# Designing a minibinder for an S-Ena endospore appendage

The target is an S-Ena type endospore appendage protein from Bacillales, possibly one domain of it, and the binder has 73 residues.

Target sequence: MKKLICIHRCVPINQKCDDTTTQTYFYVASNSNIKNPSGTITIINNSKSCTMHITVSNSVNGHEEIDVAPNSSFTAIVANIESVKILCKGQSNNDLYCTGSMQLDIHYTLMF

Starting binder: DDEIEEIKKIFKKLLSKLKKKKIKQVIFFFFPKNDGNGRQSYEIFFIFQRDGEVVVIKLVVFKVNEQVQEEEQ

The starting design has no reliably modelled position on the target. All structures and binding effects here are computed, not measured. Each trial mutates the working design, the best binder so far, and is compared with it.

## Trial 1: Lys24 to Thr

Binder Lys24 lies in a loop, with no dependable contacts. If we make it Thr, do we lose affinity?

Prediction: No, affinity is roughly kept. Thr24 forms a backbone hydrogen bond to target Asn31, apparently too little to matter. Lys24 stays.

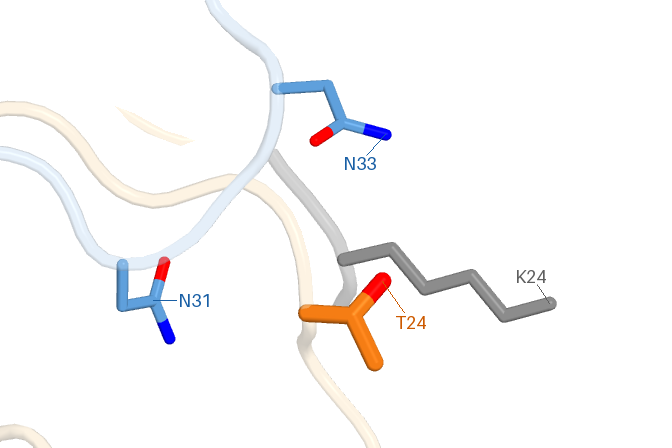
Lys24 to Thr near target Asn31 and Asn33, with the old side chain gray, the new one orange and target residues blue. Only one of the repeated predictions is pictured each time, with dashes for its possible hydrogen bonds; the description keeps to bonds found in a majority of the models.

## Trial 2: Ile4 to Val, Glu43 to Asn, Phe45 to Met

Binder Ile4 is in the first helix and the other two are in the second strand, all without known contacts. Is this variant an improvement for binding?

Prediction: No, it is a step backward, and is dropped. Its placement remains uncertain, so contacts cannot explain the loss.

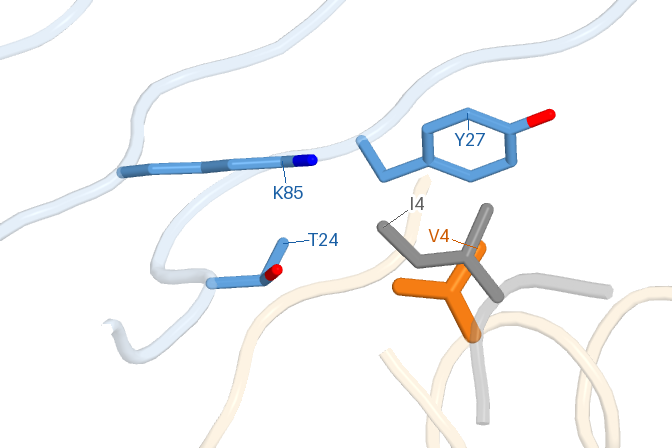
Ile4 to Val, with target Thr24, Tyr27 and Lys85.

## Trial 3: Asn34 to Gln

Binder Asn34, in the first strand, has no established partner. Does lengthening it to Gln sacrifice binding strength?

Prediction: No, strength is about the same. Gln34 only grazes target Pro12, Ile13 and Asn14, probably adding little. Asn34 stays.

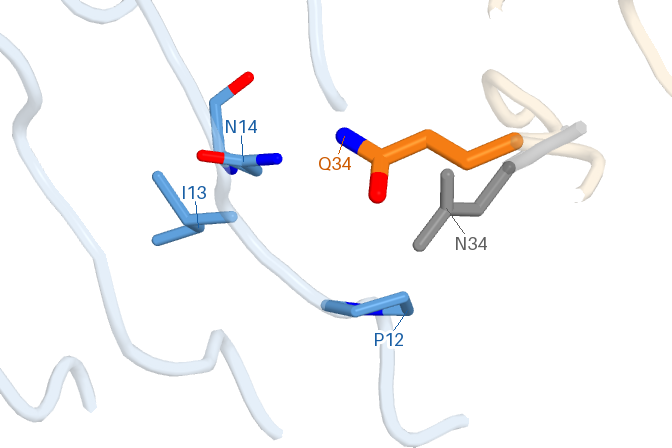
Asn34 to Gln, with target Pro12, Ile13 and Asn14.

## Trial 4: Ile27 to Val, Phe28 to Thr, Phe30 to Tyr

These first-strand binder residues also lack reliable contacts. Does the variant hold onto the target as well as before?

Prediction: Yes, about as well. It still finds no definite position, and the mutations are set aside.

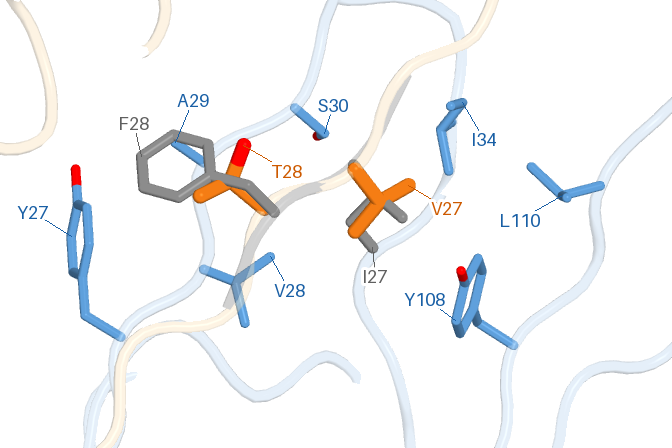
Ile27 to Val and Phe28 to Thr, with target Tyr27 through Ser30, Ile34, Tyr108 and Leu110.

## Trial 5: Gln49 to Lys

Binder Gln49 sits in the second strand, with no defined contact. What does Lys do to binding strength?

Prediction: Strength increases. Lys49 rests against Phe112, the target's last residue. Its long chain may suit the aromatic ring, and its charge the nearby chain end. Lys49 joins the working design.

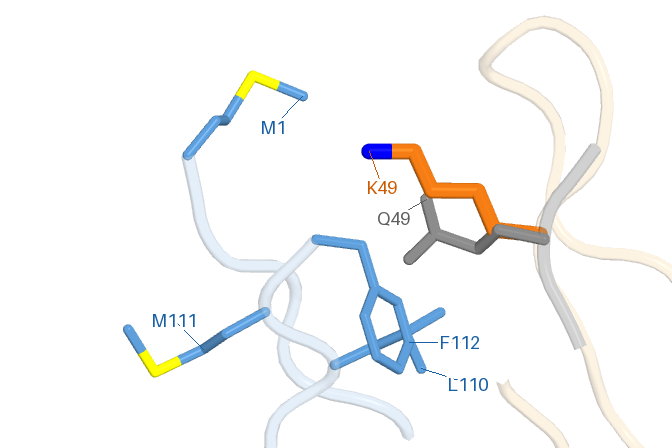
Gln49 to Lys, with target Met1, Leu110, Met111 and Phe112.

## Trial 6: Pro32 to Tyr

Binder Pro32, in the first strand, lies against target Thr24 and Tyr25. True or false: Tyr would boost affinity.

Prediction: True, affinity goes up. Tyr32 contacts target Gln23 and Tyr25, and forms a backbone hydrogen bond with the latter. Proline has no backbone NH, so replacing it probably lets the strands pair further, outweighing contacts lost at binder Glu3 and Ile4. Tyr32 is kept.

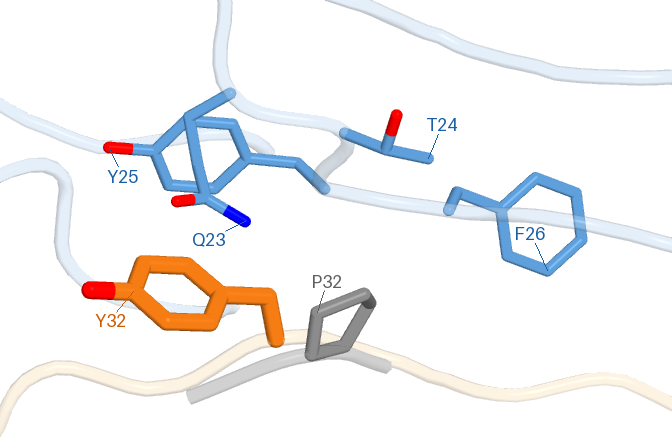
Pro32 to Tyr, with target Gln23 through Phe26.

## Trial 7: Val26 to Asp, Ile27 to Ser, Phe29 to Ala

Binder loop residue Val26 pairs its backbone with target Asn31. In the first strand, Ile27 touches target Val28, Ser30, Ile34, Pro37 and Tyr108, while Phe29 touches target Ile7, Phe26 and Val28. If we make all three mutations, do we lose affinity?

Prediction: No, we gain it. Asp26 keeps the pairing and adds hydrogen bonds to target Asn31 and Asn33. Ser27 hydrogen-bonds to target Ser30, Tyr108 and the Ala29 backbone. Binder Ala29 touches only target Phe26, while binder Phe31 and Phe45 now reach target Ile7. Less bulk and better polar matching may both help, though their effects cannot be separated. All three are kept.

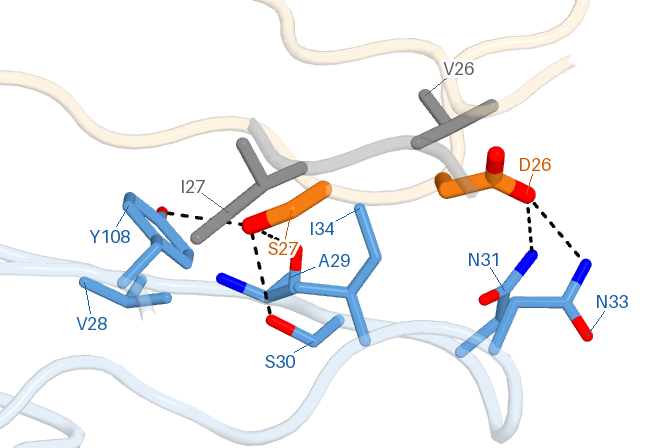
Ile27 to Ser and Val26 to Asp, with target Ala29, Ser30, Asn31, Asn33, Ile34 and Tyr108.

## Trial 8: Ala29 to Trp

Binder Ala29 meets target Phe26 from the first strand. Is the Trp variant an improvement for binding?

Prediction: No, it is a large step backward. Trp29 reaches target Ile5, Ile7, Phe26, Val28 and Tyr108, but binder Asp26 loses its hold on target Asn33. The bulky ring may wedge the surfaces apart, so more contact need not mean a better fit. Ala29 stays.

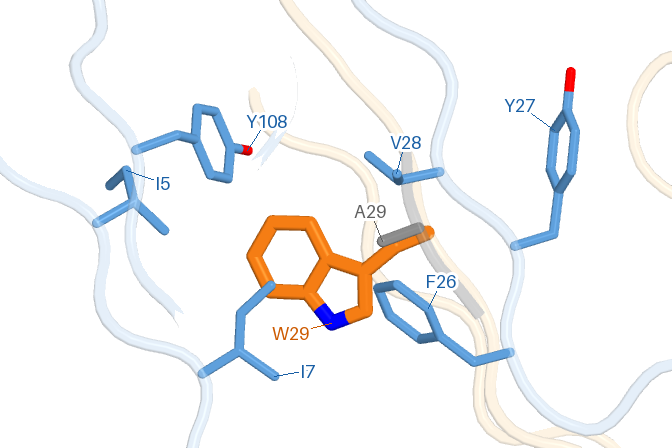
Ala29 to Trp, with target Ile5, Ile7, Phe26, Val28 and Tyr108.

## Trial 9: Glu53 to Lys

Binder Glu53, in the third strand, just brushes target Phe112. Does reversing its charge sacrifice binding strength?

Prediction: No, strength is essentially preserved. Lys53 makes the same faint contact, suggesting that charge matters little here. Glu53 stays.

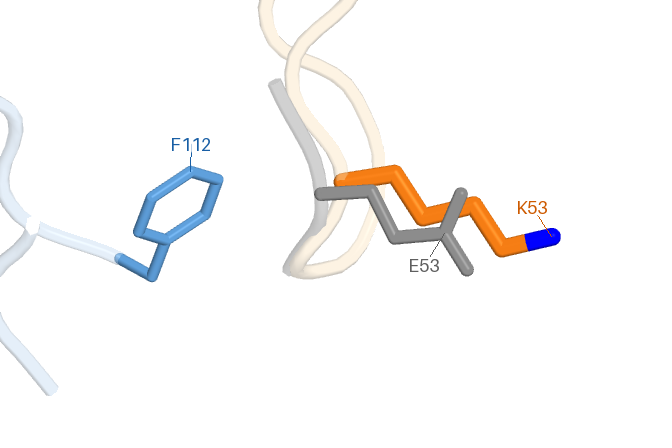
Glu53 to Lys, with target Phe112.

## Trial 10: Phe28 to Ile

Binder Phe28, in the first strand, touches target Tyr27 and Ala29 and pairs with the latter's backbone. With Ile, does the binder hold on as well?

Prediction: Yes, about as well. The binder shifts, bringing Ile28 against target Val28, Ser30, Ile34 and Tyr108. Binder Glu3 gains bonds to target Thr24 while Asp26 loses those to target Asn31, perhaps an even trade. Phe28 stays.

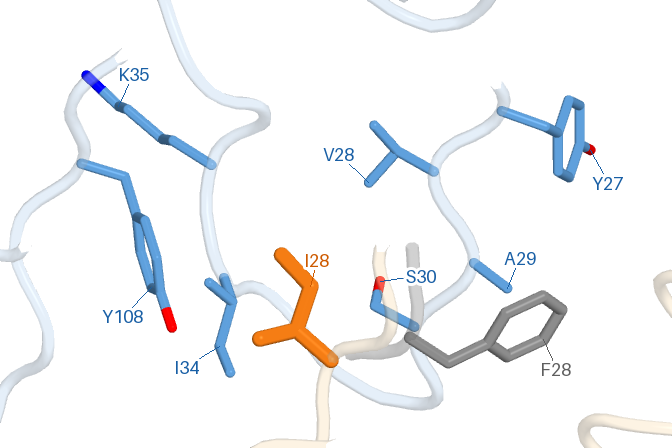
Phe28 to Ile, with target Tyr27 through Ser30, Ile34 and Tyr108.

## Trial 11: Glu43 to Met

Binder Glu43, in the second strand, forms a salt bridge with target Arg9. How does Met affect binding strength?

Prediction: Strength is largely unaffected. Met43 still lies along that arginine, so nonpolar contact may make up for the lost charge pair. Glu43 stays.

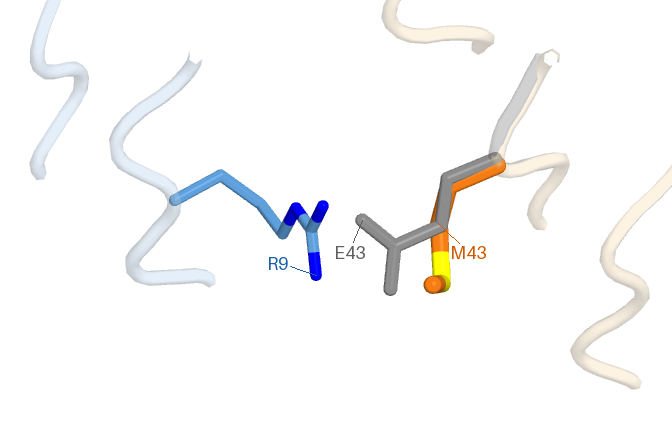
Glu43 to Met, with target Arg9.

## Trial 12: Lys8 to Phe

Binder Lys8, in the first helix, makes no consistent target contact. True or false: Phe would boost affinity.

Prediction: False, affinity stays about level. Phe8 finds no lasting partner either, which likely leaves its ring nothing to contribute. Lys8 stays.

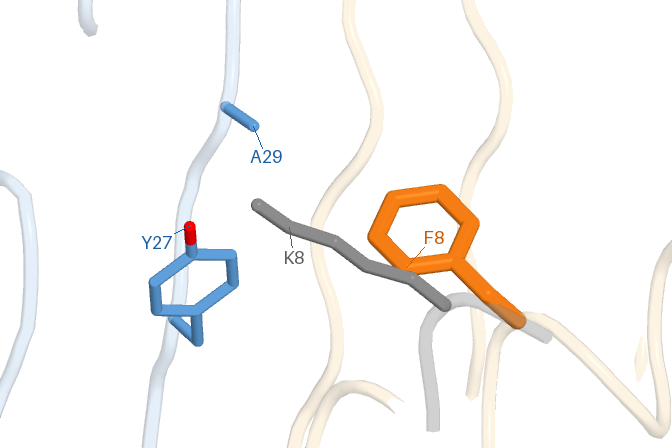
Lys8 to Phe, with target Tyr27 and Ala29.

## Trial 13: Glu3 to Asn

Binder Glu3, in the opening loop, hydrogen-bonds to target Gln23. If we make it Asn, do we lose affinity?

Prediction: No, we gain it. Asn3 nestles against target Thr24 and hydrogen-bonds to its backbone. Binder Asp2 also engages target Thr22 and Thr24 and forms a salt bridge with Lys85. The shorter, neutral side chain seems to seat the loop better, and it is kept.

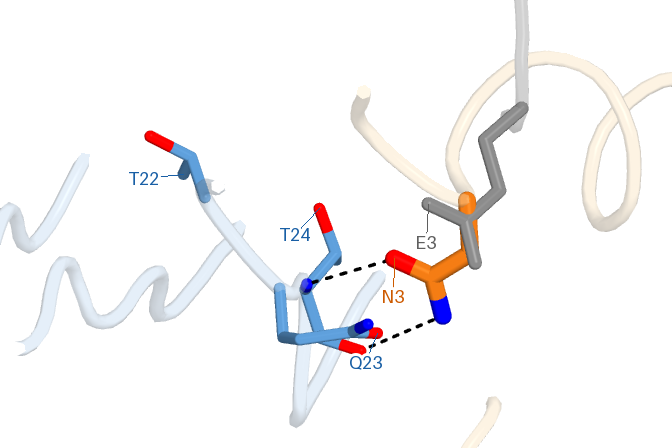
Glu3 to Asn, with target Thr22, Gln23 and Thr24.

## Trial 14: Leu15 to Arg, Val54 to Ala

Binder Leu15, in the first helix, has no regular target partner. Val54, in the third strand, touches target Ile5, Leu110 and Phe112. Is this variant an improvement for binding?

Prediction: Yes, it is. Arg15 also stays clear of the target, and Ala54 touches only Ile5. These contacts do not explain the gain, and neither mutation can be credited alone. Both are kept.

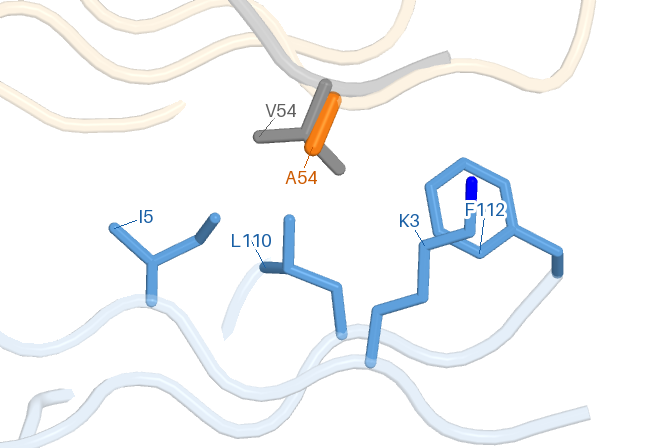
Val54 to Ala, with target Lys3, Ile5, Leu110 and Phe112.

## Trial 15: Phe28 to Ile

In the current working design, binder Phe28 meets the target only through a backbone hydrogen bond with Ala29. Does Ile sacrifice binding strength here?

Prediction: Yes, strength is sacrificed. The backbone bond survives, and binder Ser27 loses touch with target Ile34, but the cause is unclear. Compared with trial 10, this suggests that a mutation's effect depends on the rest of the sequence. Phe28 stays.

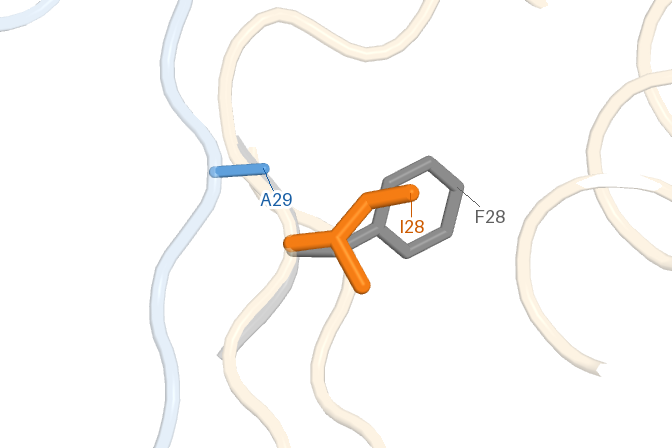
Phe28 to Ile, with target Ala29.

## Trial 16: Ser27 to Leu, Ile47 to Phe, Lys49 to Tyr

Binder Ser27 hydrogen-bonds to target Ser30 and Tyr108. In the second strand, Ile47 touches target Tyr108 and Leu110, while Lys49 touches target Phe112 and bonds to the Met111 backbone. Does the variant hold on as well as before?

Prediction: No, far less well. Leu27 and Tyr49 make packing contacts but lose those hydrogen bonds, and Phe47 turns to target Ile5 and Ile7. Added bulk and lost polar anchors may share the blame. All three are dropped.

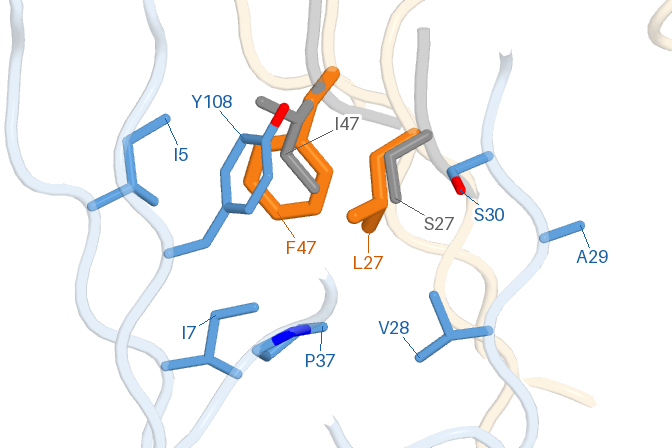
Ser27 to Leu and Ile47 to Phe, with target Ile5, Ile7, Val28, Ser30, Pro37 and Tyr108.

## Trial 17: Ile4 to Glu

Binder Ile4, in the first helix, leans on target Tyr27. What is the impact of Glu on binding strength?

Prediction: Strength hardly changes. Glu4 keeps that contact and adds a salt bridge with target Lys85, perhaps offset by binder Asp26 losing a hydrogen bond to target Asn31. Ile4 stays.

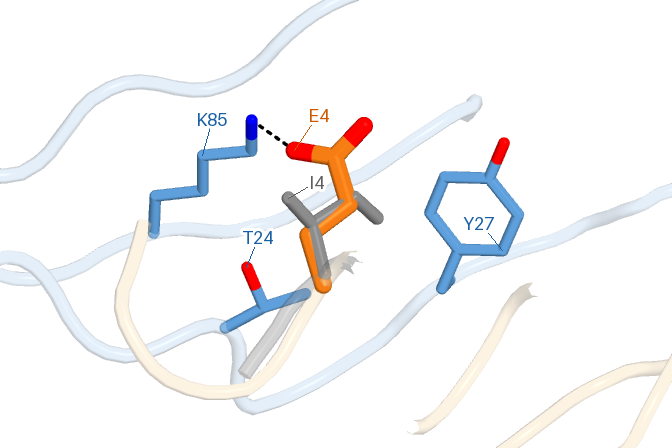
Ile4 to Glu, with target Thr24, Tyr27 and Lys85.

## Trial 18: Lys33 to Asn

Binder Lys33, in the first strand, touches target Pro12 and sits near the like-charged Arg9. True or false: Asn would boost affinity.

Prediction: False, affinity goes down. Asn33 removes the like-charge pairing and still touches target Pro12, while binder Ile47 leaves target Leu110 for Ile34. The contacts offer no clear reason for the loss. Lys33 stays.

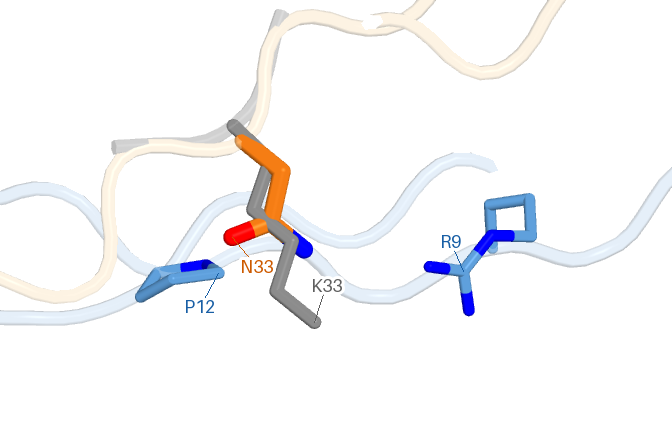
Lys33 to Asn, with target Arg9 and Pro12.

## Trial 19: Asp26 to Glu, Ser27 to Met, Phe45 to Met

Binder Asp26 hydrogen-bonds to target Asn31, Ser27 to target Ser30 and Tyr108, and Phe45 rests on target Ile7. If we make these mutations, do we lose affinity?

Prediction: Yes, affinity falls. Glu26 moves to target Leu110, Met27 lies against target Val28, Pro37 and Tyr108, and Met45 keeps its predecessor's contact. The lost hydrogen bonds are a plausible cause, though no mutation is isolated. None is kept.

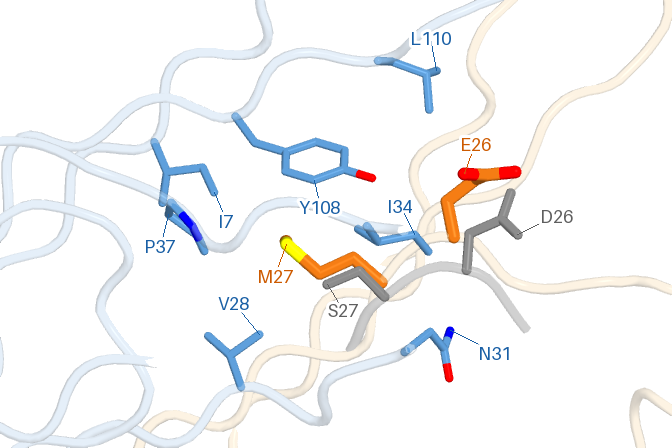
Ser27 to Met and Asp26 to Glu, with target Val28, Asn31, Pro37, Tyr108 and Leu110.

## The final design

The best design comes from trial 14 and carries Asn3, Arg15, Asp26, Ser27, Ala29, Tyr32, Lys49 and Ala54. It is predicted to bind far better than the start, with a confidently modelled interface.

Final binder: DDNIEEIKKIFKKLRSKLKKKKIKQDSFAFFYKNDGNGRQSYEIFFIFKRDGEAVVIKLVVFKVNEQVQEEEQ

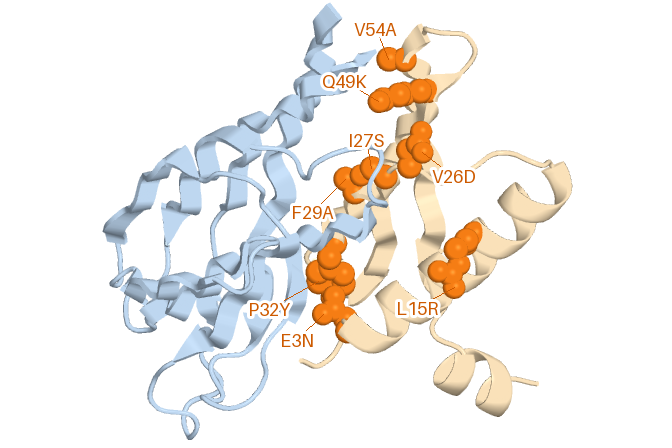
The final complex, with the target pale blue, the binder pale orange and side chains that differ from the start as orange spheres.

## What this target wants

The predictions favor a binder that pairs along the target's strand. The backbones of binder Asp26, Phe28, Phe30 and Tyr32 bond to target Asn31, Ala29, Tyr27 and Tyr25, respectively. Small side chains suit binder positions 26, 27 and 29: polar at the first two, for target Asn31, Ser30 and Tyr108, and alanine at the third, against target Phe26.

Hydrophobic binder residues Phe31, Phe45, Ile47, Ala54 and Val56 cover the target patch of Ile5, Ile7, Phe26, Tyr108 and Leu110. At the edges, the models favor binder Asn3 at target Thr24 and Lys49 at target Met111 and Phe112.

They disfavor proline at binder position 32, tryptophan at 29, asparagine at 33, and combinations that put a large nonpolar side chain at 27. Individual salt bridges appear to matter less than strand pairing and an uncrowded fit.